Substitutions in a minibinder designed against a Pseudomonas DUF2513 domain-containing protein

Target, the DUF2513 domain-containing protein from Pseudomonas: MKRNIEFAVRLLGFIERNDHEGIGLYREELRQLFENDPISEEVPEDQTWVVVDYHLRLLETAGFVAREADIDGKIGEDNFELTWAGHEYFENNAPSGPVGDLKVRFL

Starting binder: NAAREALRERIKEELKEALKPEVERAHREYLRQLIRQAIAAGGELDEELREELEHRKDRYIRVQFSRRIKAELEAAMNQ

The predicted pose of the binder on its target:
């Protein structure tokens, strides 16, 4: 699977825009945001979560997000916070299109 | 080893049980705080806003108590 900078930057933007309490977002929320964003049209429907997970791992290894495992090991409930470096990278590589909001009002 | 993992799981469940009243109180108190802040900012509390604030409250409280349980569990296992 090939690294896509636009996908990586879009995921950072999702966290920056939707992390109202400064505690990060769950993996499942990032997957939902990506699925509902126009950028996901570039990815086959059956590959969307794999692509998100791959880029979240790359962002973690690059030091741009801090991952916190769910205490019960639930995969979709691990948490991703922007690091200082992640904020800087996002700000320096601003997305080419609008960054979506989390659709929390329809829980 | 298996004995250590079994002990860890038991302590984790005991911590969760001990904290339940505090978690329930934190849910109510933080939701009230979020509602007050939204109204003070000029918002009208309709069903859409209430659902949004409940989601934010649920995530925040879960993360805070998960971190507390994890820290207490690590301290208990590393003494």
């Amino acid at each position: 699977m090939k690294r896509n900078i636009e996908f990586a930057v879009r995921l950072l933007g999702f966290i920056e825009r939707n992390d109202h309490e400064g505690i990060g977002l769950y993996r499942e929320e990032l997957r939902q945001l990506f699925e509902n964003d126009p950028i996901s049209e570039e990815v086959p429907e059956d590959q969307t979560w794999v692509v998100v997970d791959y880029h979240l791992r790359l962002l973690e290894t690059a030091g741009f997000v801090a991952r916190e495992a769910d205490i019960d090991g639930k995969i979709g409930e691990d948490n991703f916070e922007l690091t200082w470096a992640g904020h800087e990278y996002f700000e320096n590589n601003a997305p080419s299109g609008p960054v979506g909001d989390l659709k929390v009002r329809f829980l | 080893n298996a004995a250590r993992e079994a002990l860890r799981e038991r302590i984790k469940e005991e911590l969760k049980e001990a904290l339940k009243p505090e978690v329930e109180r934190a849910h109510r108190e933080y939701l009230r705080q979020l509602i007050r802040q939204a109204i003070a900012a000029g918002g009208e509390l309709d069903e859409e806003l209430r659902e949004e604030l409940e989601h934010r409250k649920d995530r925040y409280i879960r993360v805070q108590f998960s971190r507390r349980i994890k820290a207490e569990l690590e301290a208990a296992m590393n003494q």

All structures, and all gains, losses and ties in affinity described here, were computed rather than measured.

1. With H55→Y and R59→K in the binder's second helix, predicted affinity rose sharply over the starting design. H55 had rested against target V104 alone, whereas the longer tyrosine also reached target E29 and L107 and hydrogen-bonded to E29. K59 kept the arginine's packing against target I23, Y26 and E29 and its salt bridge to E29, and added a hydrogen bond to the backbone of target G24. Elsewhere, binder R62 paired with target D70 but approached the like-charged target K74, and binder S66 met target I71. This mutant became the current lead.

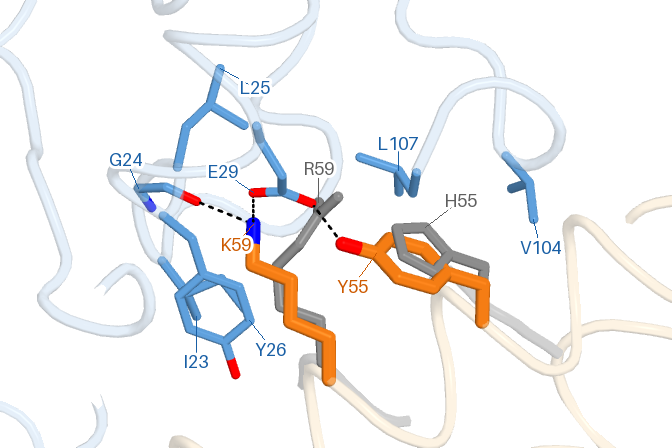
H55→Y and R59→K near target I23, G24, Y26, E29, V104 and L107, with old side chains gray, new ones orange and target residues blue. The close-ups each come from a single predicted structure, whose polar contacts are dashed; the description keeps to bonds found in a majority of the models.

2. Y30→H, in the first helix, made predicted binding stronger. The tyrosine had only grazed target E21, while the histidine formed a hydrogen bond with it. The smaller ring probably placed its donor better for that carboxylate. H30 was carried forward.

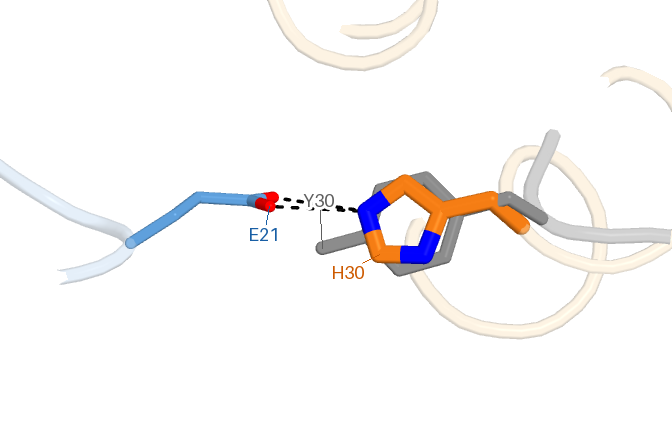
Y30→H beside target E21.

3. The mutant carrying K59→N, R67→Q and I69→Y, all in the second helix, was predicted to bind far more weakly than the current lead and was dropped. It could not be placed reliably on the target, so only the former contacts offered clues. Neutral amides could not reproduce the salt bridges from K59 to target E29 or from R67 to target E68 and E81, and tyrosine added bulk where I69 had lain against target I71.

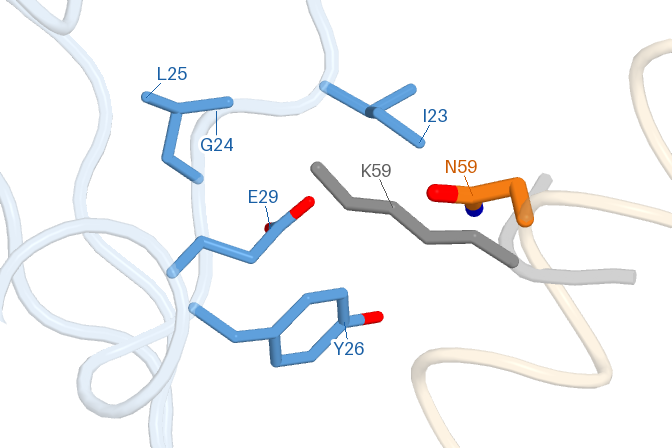
K59→N among target I23, G24, L25, Y26 and E29.

4. K12→R and L34→W in the first helix, with K59→A in the second, lowered predicted affinity steeply and left the binding mode uncertain. K12 had contacted target I71, bonded to its backbone and paired with target D72, while L34 had only skimmed target E21. Arginine preserved the charge at position 12, but alanine offered neither the charge nor the reach of K59. That was a plausible cause, though not an isolated one. None was kept.

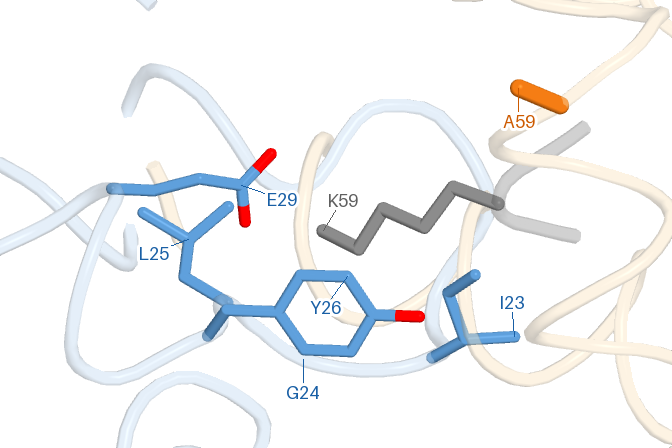
K59→A, overlaid on the current lead's pose, near target I23, G24, Y26 and E29.

5. Predicted affinity was higher with K20→A in the first helix and R62→H and S66→Q in the second. Position 20 had no lasting target contact before or after. H62 traded the arginine's salt bridges to target D70 and E77 for a hydrogen bond to D70, and removed the positive charge near target K74. Q66 still lay against target I71 and, being longer than serine, also hydrogen-bonded to its backbone. Binder H30 gained packing against target E21. The individual contributions were unresolved, and all three substitutions entered the current lead.

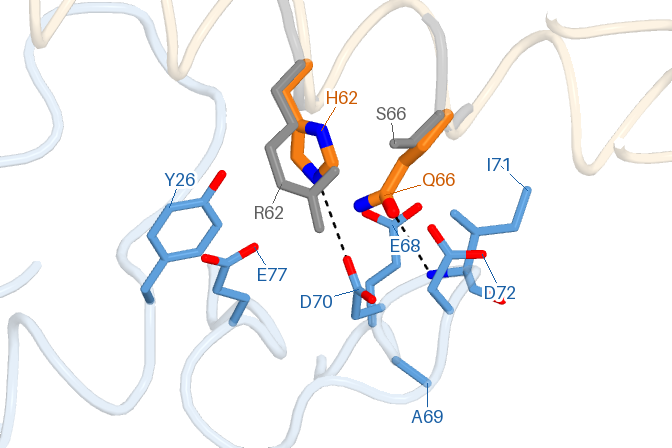
R62→H and S66→Q near target Y26, D70, I71 and E77.

6. Combining R56→F and R67→G in the second helix gave much weaker predicted binding, with no dependable model of the complex. R56 had leaned on target H20. Glycine removed the side chain that paired with target E68 and E81, and may also have loosened the helix. The current lead stood.

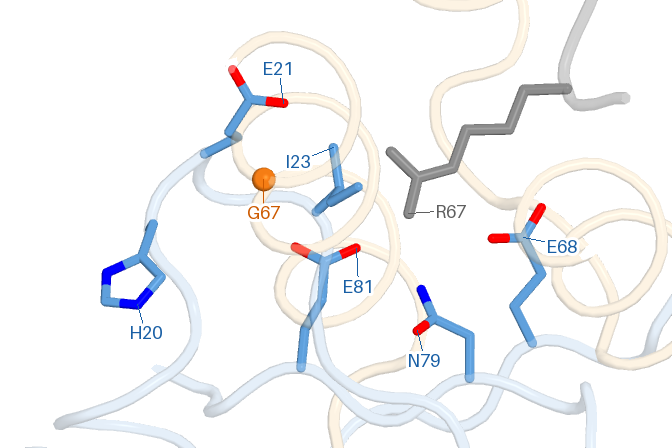
R67→G, overlaid on the current lead's pose, near target E68, N79 and E81.

7. Predicted affinity fell when Y55→H alone restored the original residue in the second helix. Histidine retained the hydrogen bond to target E29 but lost the packing against target E29, V104 and L107. The salt bridge from binder E48 to target R105 also disappeared. This suggested that the tyrosine's value lay in covering a partly nonpolar patch, beyond its hydrogen bond. Y55 was retained.

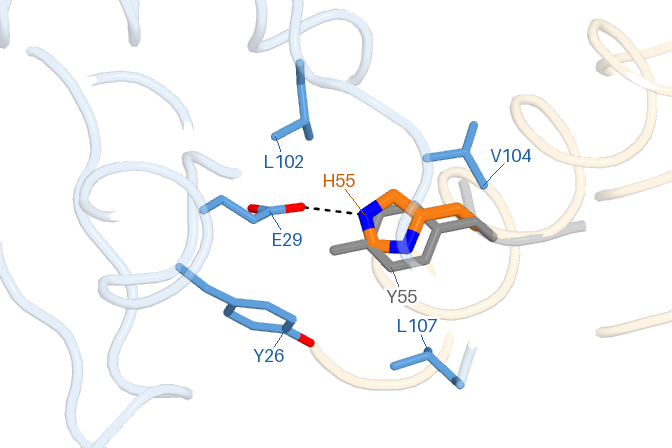
Y55→H near target Y26, E29, V104 and L107.

8. With K12→Q in the first helix and E48→V and R67→F in the second, the binder was predicted to bind much more weakly. Its position on the target was unresolved. Each substitution neutralized a residue that had formed a salt bridge: K12 with target D72, E48 with target R105, and R67 with target E68 and E81. Lost charge pairing was a likely explanation, and the mutant was set aside.

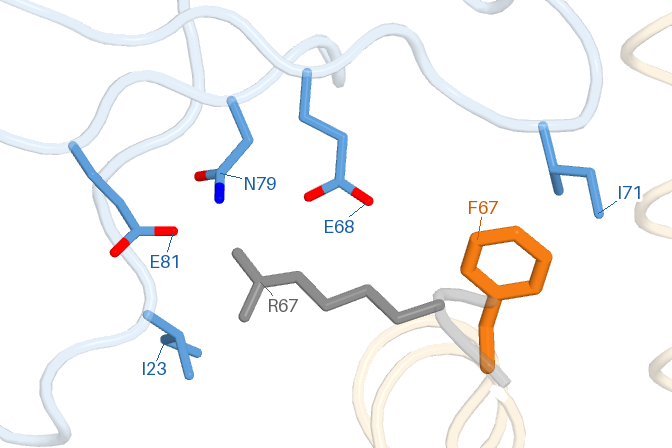
R67→F, overlaid on the current lead's pose, near target I23, E68, I71 and E81.

9. E48→L, Y60→Q and R67→W, along the second helix, caused a large fall in predicted affinity and yielded no trustworthy pose. Leucine and tryptophan could not replace the ion pairs made by E48 and R67. Glutamine also offered less nonpolar surface than Y60, which had covered target E21 and I23. The current lead was unchanged.

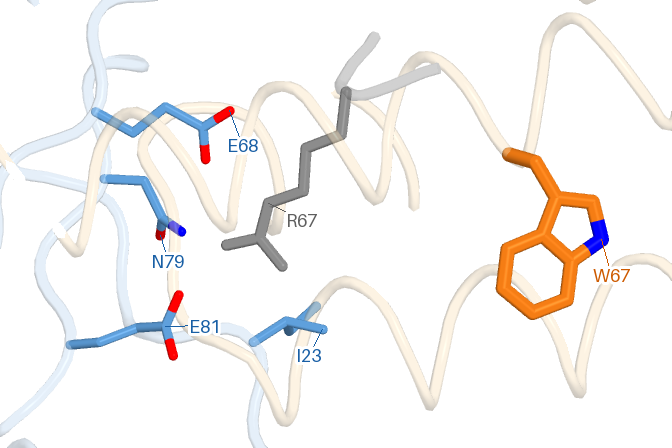
R67→W, overlaid on the current lead's pose, near target I23, E68, N79 and E81.

10. Predicted binding was weaker with L34→N in the first helix. The leucine had only brushed target E21, and the asparagine made no persistent contact. Binder H30 lost its hydrogen bond and packing with target E21, and binder H62 its bond to target D70, although binder E48 gained a salt bridge to target K103. The effect seemed indirect: leucine favors helices more than asparagine does and may have helped position H30, one turn away. L34 stayed.

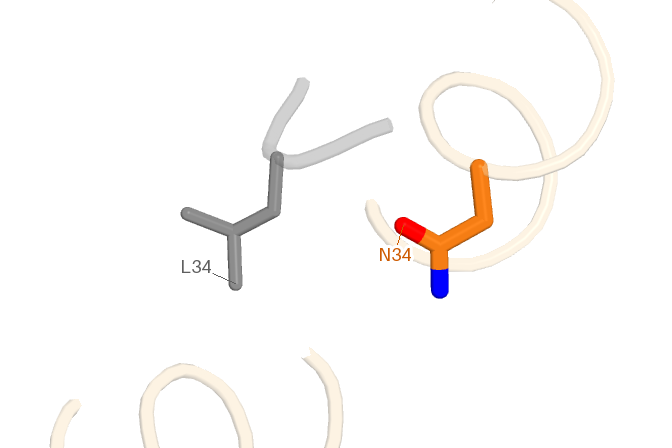
L34→N, with the previous binder overlaid on the new pose and no target residue close enough to be drawn.

11. For R67→L and I69→R in the second helix, predicted affinity was far lower and the placement unreliable. Leucine could not pair with target E68 and E81, and a charged side chain replaced the nonpolar contact between I69 and target I71. An arginine two positions along, facing another way on the helix, apparently did not compensate. Both were discarded.

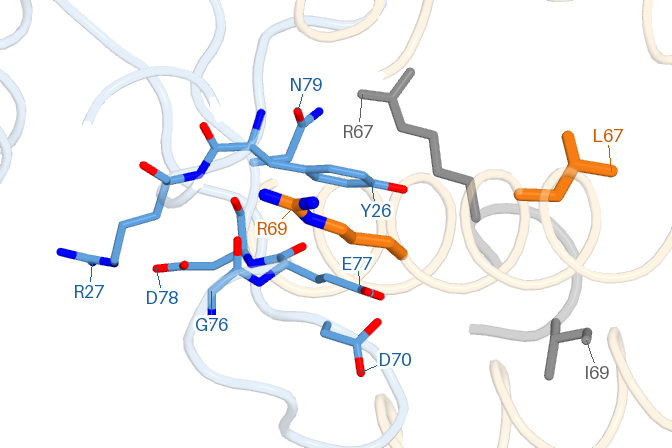
R67→L and I69→R, overlaid on the current lead's pose, with target Y26, D70, E77 and N79.

12. H62→Q together with K70→N, both in the second helix, weakened predicted binding greatly, and no credible complex emerged. H62 had hydrogen-bonded to target D70. K70 had paired with target E68, bonded to the backbone of target A69 and lain against target I71. Glutamine could in principle still donate a hydrogen bond, whereas asparagine lacked lysine's length and charge, but their effects were not separated. Neither was adopted.

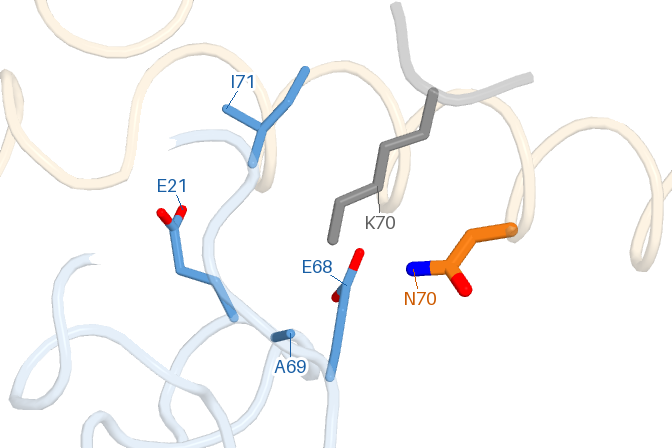
K70→N, overlaid on the current lead's pose, near target E68, A69 and I71.

13. Predicted affinity dropped sharply with H30→R in the first helix and H62→F and Q66→R in the second. The three replaced residues had hydrogen-bonded to target E21, D70 and the I71 backbone, respectively. Phenylalanine has no side-chain donor, and the arginines may have been too long for these sites, though the pose was too uncertain to tell. The mutant was not pursued.

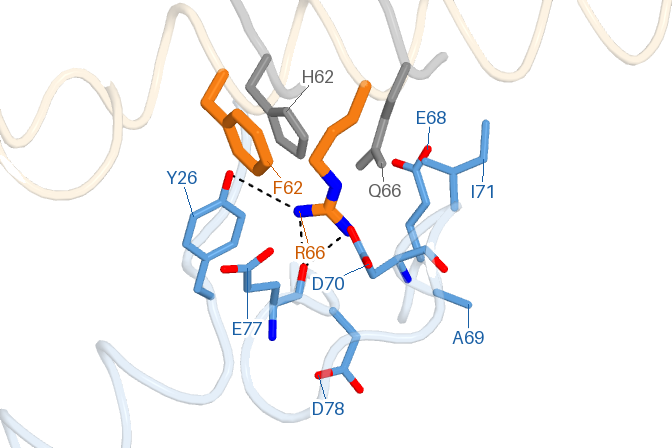
H62→F and Q66→R near target Y26, D70, I71 and E77.

14. K70→R, in the second helix, left predicted affinity essentially unchanged. Arginine preserved the salt bridge to target E68 and the hydrogen bond to the target A69 backbone, while its packing shifted from target I71 to E68. Binder Q66 gained contact with target D70, and binder E48 lost its pairing with target R105. Either long, basic side chain appeared to suit the site, and the current lead kept K70.

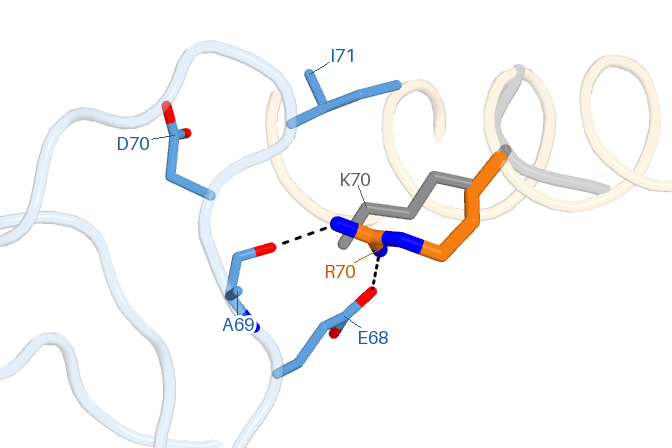
K70→R near target E68, A69, D70 and I71.

15. The second-helix pair Y55→W and H62→I produced much lower predicted affinity and no well-defined binding mode. Tryptophan lacked the hydroxyl suited to target E29 and may have fitted poorly against target V104 and L107. Isoleucine could not hydrogen-bond to target D70 as H62 had. Either could have been responsible, and neither was kept.

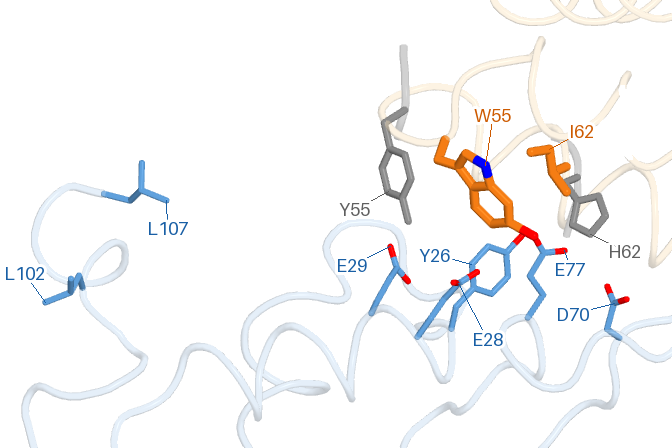
Y55→W and H62→I near target Y26, E29, D70 and L107.

16. After E51→A in the second helix, predicted binding was about the same. Glutamate and alanine each made only glancing contact with target V104, consistent with a tolerant position at the rim of the interface. E51 was left in place.

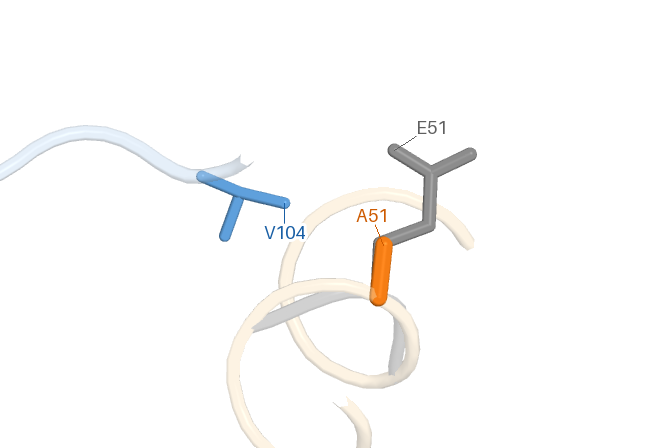
E51→A beside target V104.

The best design overall was the mutant from paragraph 5, carrying K20→A, Y30→H, H55→Y, R59→K, R62→H and S66→Q. It was predicted to bind far more tightly than the starting design, with a confidently modelled interface.

Final binder: NAAREALRERIKEELKEALAPEVERAHREHLRQLIRQAIAAGGELDEELREELEYRKDKYIHVQFQRRIKAELEAAMNQ

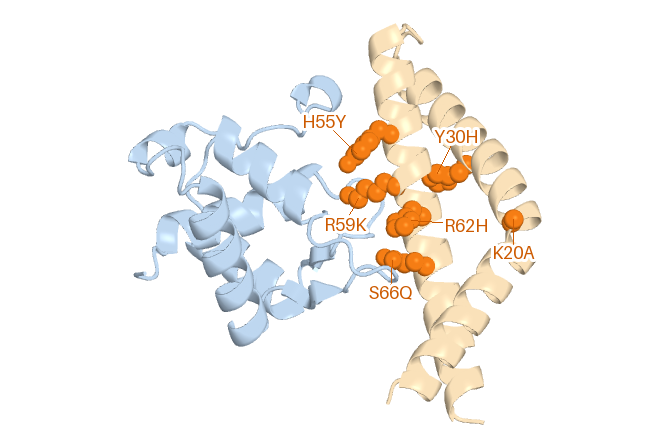
The final complex, with the target pale blue, the binder pale orange and side chains that differ from the start shown as orange spheres.

The predictions favored a binder whose second helix presented long, basic side chains to a largely acidic surface: K59 to target E29, R67 to target E68 and E81, and lysine or arginine at 70 to target E68. From the first helix, K12 and K16 met target D72. Nonpolar packing came from Y55 against target V104 and L107, Y60 and V63 against target I23, and I69 against target I71. Modest-sized donors completed the interface, with H30 at target E21, H62 at target D70 and Q66 at the target I71 backbone. Single substitutions directly supported tyrosine over histidine at 55, histidine over tyrosine at 30, and leucine over asparagine at 34, while position 51 tolerated alanine.

The predictions argued against removing the charge at 59, 67 or 70 and against placing a nonpolar side chain at 62. Every such mutant had much weaker predicted binding, but each carried other substitutions, so these cautions rested on inference from the contacts and on recurring patterns.